Antibody Fv design against a Sphingomonas acyl carrier protein

A loop methionine, lying just ahead of a cluster of acidic residues, marks this site on an acyl carrier protein from Sphingomonas. All structures and outcomes described here were computed, and none was measured.

Target sequence: MKSDAEILSDLQPIFDDIFGDESVTLSAETTSDDVATWDSVAHVSLIVGVEKQFDIMFDPDEIMEMENVGALIEAIQTKTANGG

Starting antibody Fv: VH: QVQLTESGPGLVAPSQSLSITCTVSGFSLTSNRVHWVRQPPGKGLEWLVVISYKDKKYYNSALKSRLSISKDNSKSQVFLKMNSLQTDDTAMYYCARSSQFEYWGQGTTLTVSS VL: DIELTQSPATLSVTPGDSVSLSCRASQSIDLYLHWYQQKSHESPRLLIKYAFVLESGIPSRFSGSGSGTDFTLSINSVETEDFGMYFCQQALGYPLTFGGGTKLEIK

Predicted starting complex, target first:
Amino acid sequence: MKSDAEILSDLQPIFDDIFGDESVTLSAETTSDDVATWDSVAHVSLIVGVEKQFDIMFDPDEIMEMENVGALIEAIQTKTANGG
Amino acid sequence: QVQLTESGPGLVAPSQSLSITCTVSGFSLTSNRVHWVRQPPGKGLEWLVVISYKDKKYYNSALKSRLSISKDNSKSQVFLKMNSLQTDDTAMYYCARSSQFEYWGQGTTLTVSS
Amino acid sequence: DIELTQSPATLSVTPGDSVSLSCRASQSIDLYLHWYQQKSHESPRLLIKYAFVLESGIPSRFSGSGSGTDFTLSINSVETEDFGMYFCQQALGYPLTFGGGTKLEIK
């Protein structure tokens, strides 16, 4: 299972690609309020980019429960941890 | 390669119960959701139920009293049960992975007839 | 439950025509709408996710647009393999719901 720091490192290029110069250095506390251009289209683009990067799929209740990047990290960890 | 395969009884009499199995491969039920969707002949798609990797379940509102869902993670199987079958329950029954339904089974036909 | 209304019920077109299929939601679902194609005797096939994202392997003549309550699937220059049923599905929340479908048929 990847650590919080490893997942943050993997997420940073995805954010940078979508937001360009408006991007921020990510932390677990980062929210859409931290990036002015984080609208619905950008949010969907992030979801799709994360799904592709980690080979995972989000469900409606998971998307609605994501309040910050920390929640996103936790969801990624859960979905990639494979119960074996 | 992700696969889902439905198996069921084919023909069932009215008032009986349906039991259908979805056997999955290429992914784990401990990290993925499986949905059931049906389609009456010549008609549209109707979502029935989902079971999450942590056994949370969400049901079609109109059918909730007749539906149950369970799974066996070690056998990679998801089970659908529907009680009190009527002829309008005749349909193709599919299982599918995730809310985006990117992978579907081939479906299994249920005919409810005397 | 979130109701999805698709229109028209049937589109009759000649190959090479460009078409648009409509899906309207009973309440805002933001961008959380998916489009599927279903040919006779086949399982549905995902075409577009999140209103506008083309699924891998789907031809670029397919595109999606819209947000909130009004969504459109567009097919630029219909090919003979495109005839069949098209369904929209909301992915905002449970219970999940599908539209009634649009049949795309040869004129």
């Amino acid at each position: 299972m990847k650590s919080d720091a490893e997942i943050l490192s993997d997420l940073q290029p995805i954010f940078d690609d979508i937001f360009g110069d408006e991007s921020v250095t990510l932390s677990a506390e980062t929210t859409s309020d931290d990036v002015a251009t984080w609208d619905s289209v950008a949010h969907v683009s992030l979801i799709v980019g994360v799904e592709k990067q980690f080979d995972i799929m989000f469900d409606p209740d998971e998307i609605m429960e994501m309040e910050n990047v920390g929640a996103l990290i936790e969801a990624i960890q859960t979905k990639t941890a494979n119960g074996g | 390669q992700v696969q889902l395969t439905e198996s069921g009884p084919g023909l069932v009499a009215p008032s009986q119960s349906l039991s259908i199995t979805c056997t999955v491969s290429g992914f784990s039920l401990t990290s993925n959701r499986v949905h059931w969707v049906r389609q009456p002949p010549g008609k549209g798609l109707e979502w029935l139920v989902v079971i999450s990797y942590k056994d949370k379940k969400y049901y079609n509102s109109a059918l909730k009293s007749r539906l149950s869902i369970s799974k066996d993670n070690s056998k990679s199987q998801v089970f659908l049960k529907m009680n009190s079958l009527q002829t309008d329950d005749t349909a193709m029954y599919y299982c599918a992975r995730s809310s985006q339904f990117e992978y579907w089974g081939q479906g299994t036909t249920l005919t409810v007839s005397s | 439950d979130i109701e999805l209304t698709q229109s028209p019920a049937t589109l009759s077109v000649t190959p090479g025509d460009s078409v648009s299929l409509s899906c309207r939601a009973s309440q805002s679902i933001d961008l959380y709408l998916h489009w599927y194609q279903q040919k006779s005797h086949e399982s549905p096939r995902l075409l577009i996710k999140y209103a506008f994202v083309l699924e891998s392997g789907i031809p670029s003549r397919f595109s999606g647009s819209g947000s909130g309550t009004d969504f459109t699937l567009s097919i630029n220059s219909v090919e003979t393999e495109d005839f069949g049923m098209y369904f929209c599905q909301q992915a905002l929340g449970y219970p999940l719901t599908f539209g009634g479908g649009t049949k795309l048929e040869i004129k």

HC and LC mark the antibody's heavy and light chains, and residues without either label belong to the target. Numbering runs sequentially along each chain. In the starting model, the HC loops met Met57 and the acidic Asp59, Asp61 and Glu62, while the LC loops covered a helical face bearing Val41, Val44, Ile47 and Val48.

In the first step, HC Thr30His and LC Phe52Trp together left predicted affinity about the same. The histidine settled against Asn82, which the threonine had only grazed, and the tryptophan covered Val41 and Val44 as the phenylalanine had. LC Tyr32 also picked up Met64. The added packing brought no evident benefit, and the starting design remained the current lead.

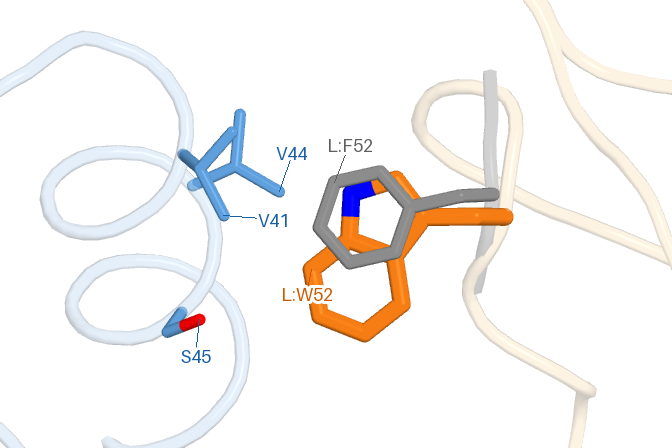
LC Phe52Trp beside Val41, Val44 and Ser45, with the old side chain gray, the new one orange and target residues blue. In every panel, a dashed line is a polar contact in that particular model; the discussion ignores those that don't recur across predictions.

The LC Tyr50Val variant was predicted to be far less able to bind. The tyrosine had lain against Val44, Ile47, Val48 and Ile63 while hydrogen bonding to Glu51. With valine, the antibody could not be placed reliably. A short, branched side chain probably could not span that hydrophobic patch, and it offered no hydroxyl to the glutamate.

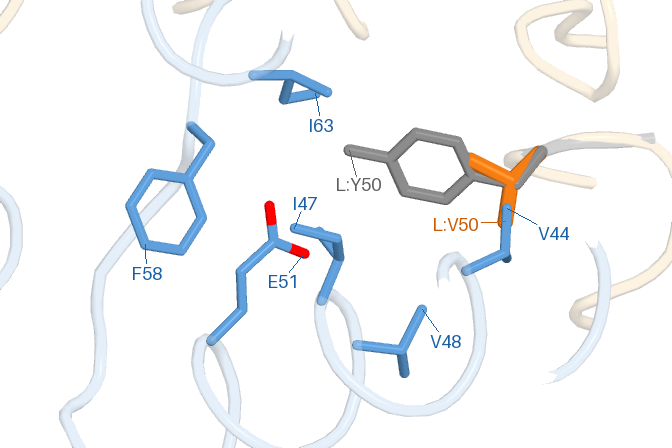
LC Tyr50Val, laid onto the earlier pose, with Val44, Ile47, Val48, Glu51 and Ile63.

According to the model, LC Leu31Phe with LC Tyr50Leu likely diminished binding greatly. LC Leu31 had rested on Ser40, Val41 and Val44, next to the tyrosine's patch, and the variant found no dependable pose. Leucine at LC position 50 kept hydrophobic character but lacked the ring and hydroxyl, a plausible cause, although the phenylalanine may have contributed.

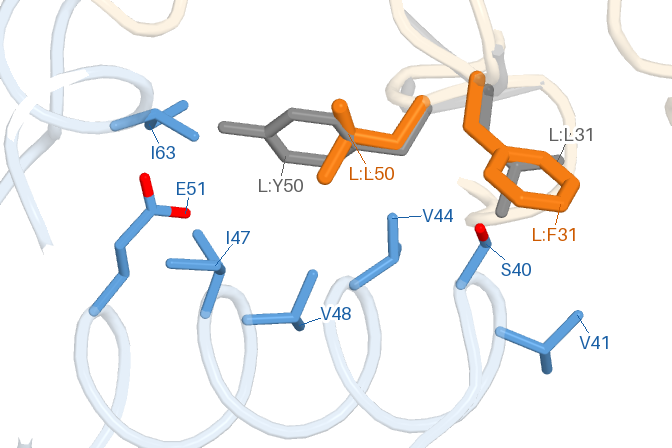
LC Tyr50Leu and LC Leu31Phe, laid onto the earlier pose, with Ser40, Val41, Val44, Val48 and Glu51.

For HC Ser99Glu with LC Leu96Pro, computed binding showed a loss relative to the current lead. The serine had hydrogen bonded to Asp59 and the Phe58 backbone and touched Pro60, which the leucine only brushed. No trustworthy complex emerged. Glutamate may have been too large, and repelled by Asp59, while proline could have distorted its own loop.

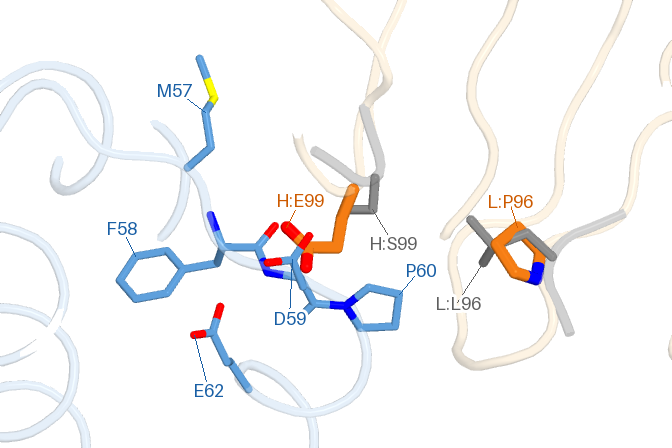
HC Ser99Glu and LC Leu96Pro, laid onto the earlier pose, with Phe58, Asp59 and Pro60.

Once LC Tyr32Ser was in the sequence, predicted affinity was lower. The tyrosine had leaned on Ile63, whereas serine made no lasting contact. The hydrogen bonds from LC Asp30 to Ser40 and from LC Tyr50 to Glu51 also disappeared, as did the contact of HC Ser98 with Met57. The ring thus seemed to steady the wider interface.

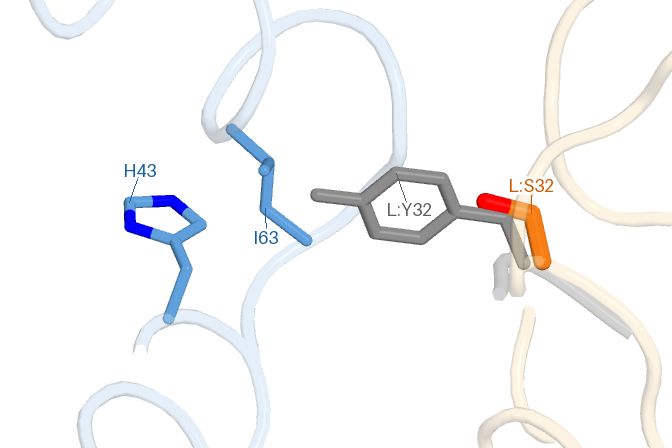
LC Tyr32Ser beside His43 and Ile63.

The LC Tyr50Leu and LC Leu92Phe edits severely compromised predicted affinity. LC Leu92 had only skimmed Pro60 and Met64, and the variant's placement was too uncertain to show what phenylalanine did there. Losing the tyrosine's grip on the helix and Glu51 was the likelier cause, though the edits were not separated.

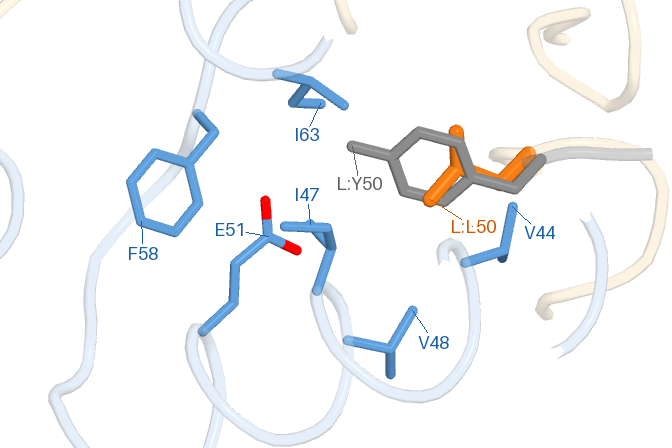
LC Tyr50Leu among Val44, Ile47, Val48, Glu51, Phe58 and Ile63.

HC Ser99Arg with LC Val53Tyr was expected to leave the antibody much less able to bind. The serine had bonded to Phe58 and Asp59, and the valine had touched Val48, but the new contacts could not be assigned. Although its charge complemented Asp59, arginine may simply not have fitted. The bulkier tyrosine could also have interfered.

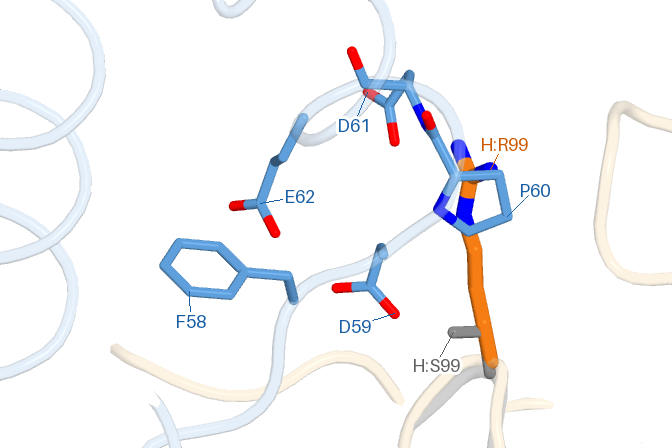
HC Ser99Arg, laid onto the earlier pose, with Phe58, Asp59, Pro60, Asp61 and Glu62.

The model indicated that LC Tyr50Asp likely weakened binding sharply. No convincing pose remained. Aspartate would have put a negative charge against the hydrophobic residues the ring had covered, and close to the like charge of Glu51, both presumably costly.

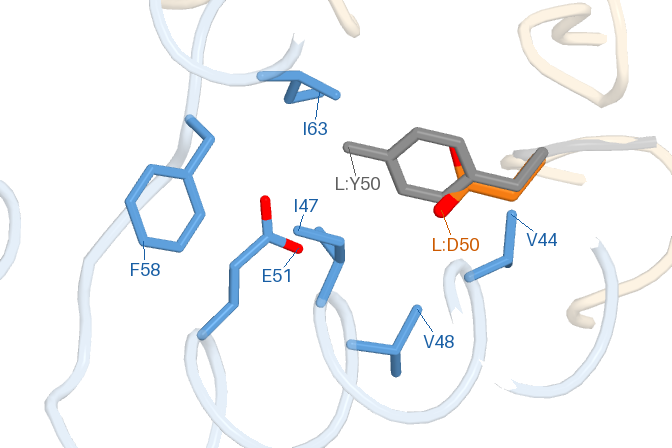
LC Tyr50Asp, laid onto the earlier pose, with Val44, Ile47, Val48, Glu51 and Ile63.

With HC Ser28Asn and HC Ser99Thr, modelled binding fell below that of the current lead. HC Ser28 had scarcely reached Gly83, so suspicion fell on the serine bonded to Phe58 and Asp59. Threonine kept a hydroxyl, but its extra methyl may have crowded that spot. The pose was too uncertain to confirm this.

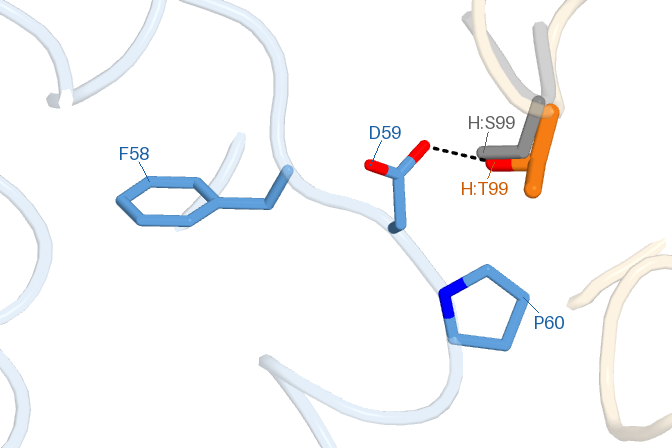
HC Ser99Thr beside Phe58, Asp59 and Pro60.

After LC Tyr50Arg and LC Ala91Glu were introduced, predicted affinity was far lower. The antibody had no reliable placement. Arginine could in principle have paired with Glu51, but probably replaced the ring poorly on the hydrophobic helix. Glutamate, in place of an alanine that grazed Pro60, may also have brought unwelcome charge near Asp59.

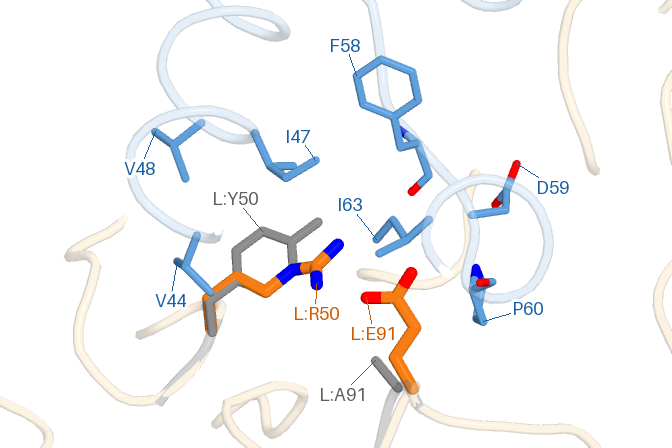
LC Tyr50Arg and LC Ala91Glu, laid onto the earlier pose, with Val44, Ile47, Val48, Asp59 and Pro60.

The HC Glu102Val and LC Ala91Met edits greatly boosted predicted affinity, and both were carried into the new current lead. Valine kept the glutamate's contact with Met57, while methionine packed against Asp59 and Pro60, where alanine had hardly reached. HC Gln100 gained Met57 and LC Tyr32 gained Met64, though HC Ser99 lost Pro60. Filling a gap and removing a negative charge near an acidic surface may both have helped, but neither edit was tested alone.

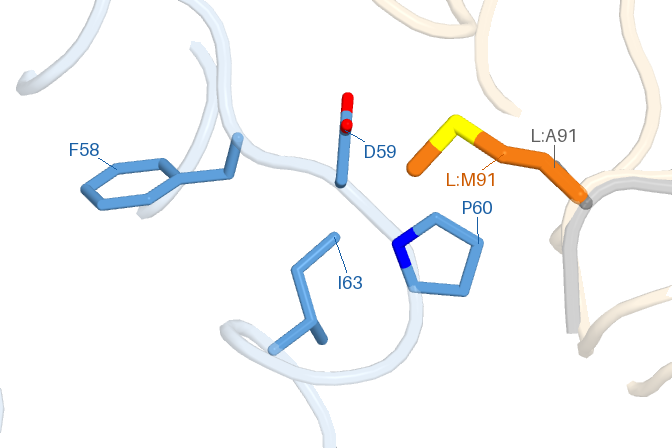
LC Ala91Met beside Phe58, Asp59, Pro60 and Ile63.

The LC Tyr94Arg variant was predicted to bind far less well than this new lead. It traded the tyrosine's packing against Pro60 for a salt bridge to Asp61. Meanwhile HC Gln100 lost Met57, and LC Tyr50 lost Ile47 and its hydrogen bond to Glu51. The charge pair apparently could not repay that wider loosening.

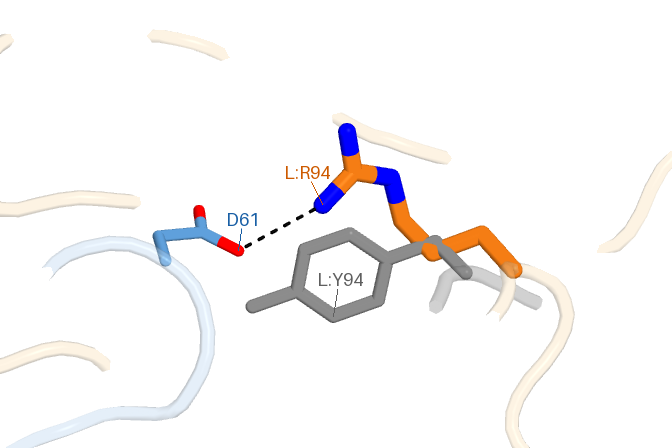
LC Tyr94Arg beside Asp61, with the old binder laid onto the new pose.

By the model's account, LC Tyr50Leu with LC Leu96Ile likely reduced binding a great deal. No pose could be trusted. The isoleucine was a conservative swap at a marginal contact with Pro60, so the result again suggested that leucine could not stand in for tyrosine on the helix.

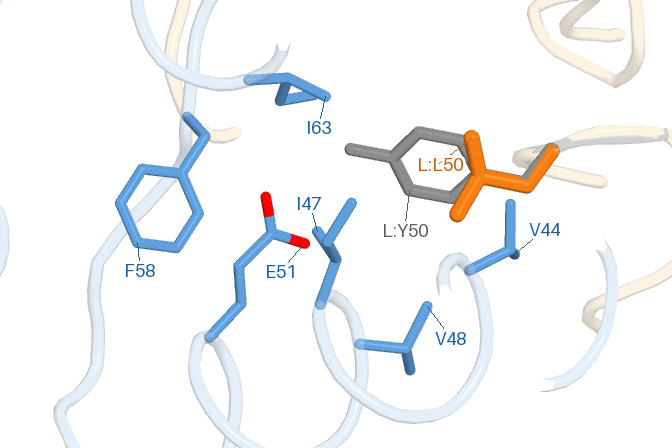
LC Tyr50Leu, laid onto the earlier pose, with Val44, Ile47, Val48, Glu51 and Ile63.

For HC Arg33Gln with HC Ser98Arg, the computed result was a loss of binding against the current lead. HC Arg33 had formed salt bridges with Asp59, Asp61 and Glu62, whereas glutamine only hydrogen bonded to Asp59. The new HC Arg98 kept Met57 and reached Ile56 and the Asp55 backbone, but gave up the serine's bond to Asp59. That aspartate also lost a hydrogen bond from HC Ser99 and packing from LC Met91, so a weaker hold on it may explain the decline.

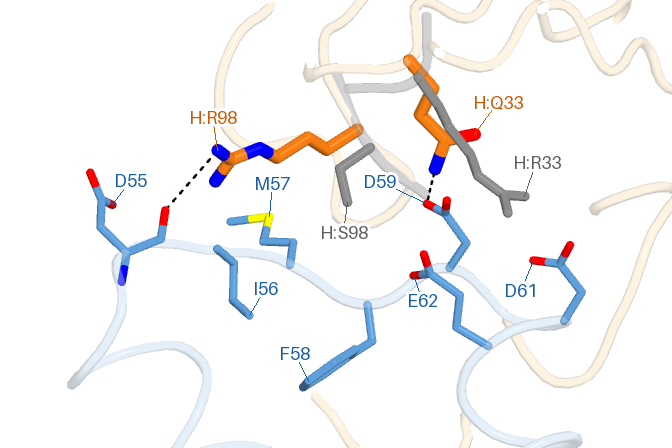
HC Ser98Arg and HC Arg33Gln with Asp55, Ile56, Met57, Asp59, Asp61 and Glu62.

With HC Ser99Tyr in place, expected affinity was much lower. The serine had held Asp59 through both backbone and side chain, and the variant yielded no credible pose. Every replacement tried here was larger than serine, which pointed to limited room.

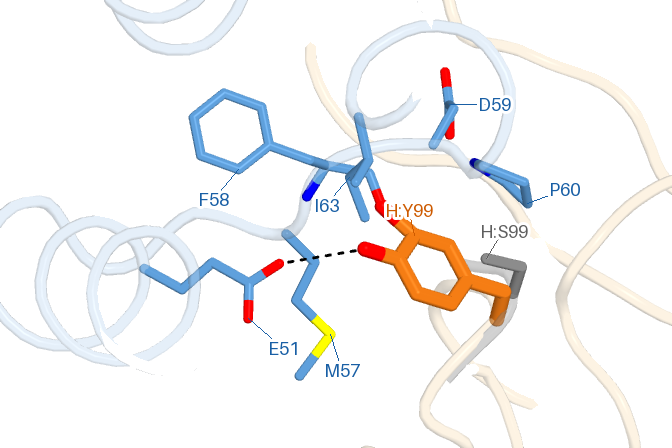
HC Ser99Tyr, laid onto the earlier pose, with Met57, Phe58, Asp59 and Pro60.

The HC Arg33Tyr edit strongly raised predicted affinity and was kept. In place of the arginine's salt bridges, the tyrosine lay across Asp59, Asp61 and Glu62 and hydrogen bonded to Asp61. New hydrogen bonds joined the HC Ser31 backbone to Lys79, HC Asn32 to the Gly84 backbone and HC His35 to Asp59, although LC Tyr32 lost Met64 and LC Tyr50 lost Ile63. Salt bridges carry a cost in stripping water from charges, and the ring may have eased that cost while seating its loop better.

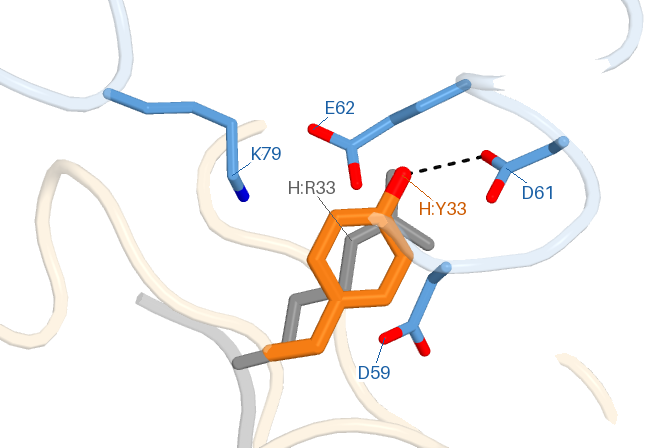
HC Arg33Tyr beside Asp59, Asp61, Glu62 and Lys79.

The best design overall combined HC Arg33Tyr, HC Glu102Val and LC Ala91Met. Its interface was modelled with confidence, and it was predicted to bind far better than the start.

Final sequence: VH: QVQLTESGPGLVAPSQSLSITCTVSGFSLTSNYVHWVRQPPGKGLEWLVVISYKDKKYYNSALKSRLSISKDNSKSQVFLKMNSLQTDDTAMYYCARSSQFVYWGQGTTLTVSS VL: DIELTQSPATLSVTPGDSVSLSCRASQSIDLYLHWYQQKSHESPRLLIKYAFVLESGIPSRFSGSGSGTDFTLSINSVETEDFGMYFCQQMLGYPLTFGGGTKLEIK

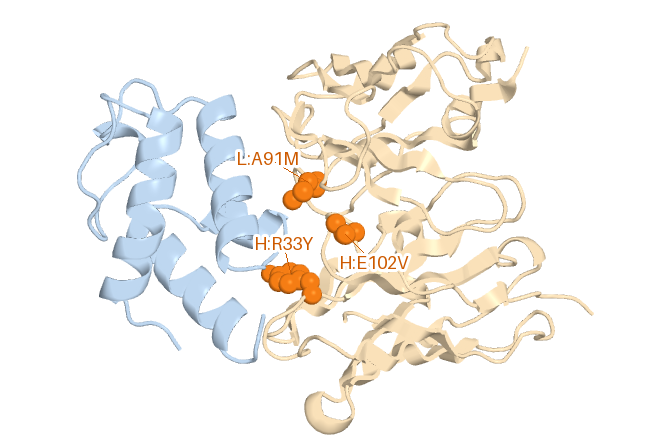
The final complex, with the target pale blue, the binder pale orange and side chains that differ from the start as orange spheres.

On the target's helical surface, the predictions favored tyrosine at LC position 50, with its ring on Val44, Ile47 and Val48 and its hydroxyl at Glu51, supported by LC Tyr32 on Ile63. Around the acidic cluster, they favored packing and neutral hydrogen bond donors: a small serine at HC position 99 and tyrosines at HC position 33 and LC position 94. Hydrophobic LC Met91 against Pro60 and HC Val102 against Met57 were favored as a pair, and LC position 52 appeared to accept either phenylalanine or tryptophan. The predictions argued against aliphatic or charged replacements for LC Tyr50, shrinking LC Tyr32, enlarging HC Ser99, and adding arginine merely because the target is acidic.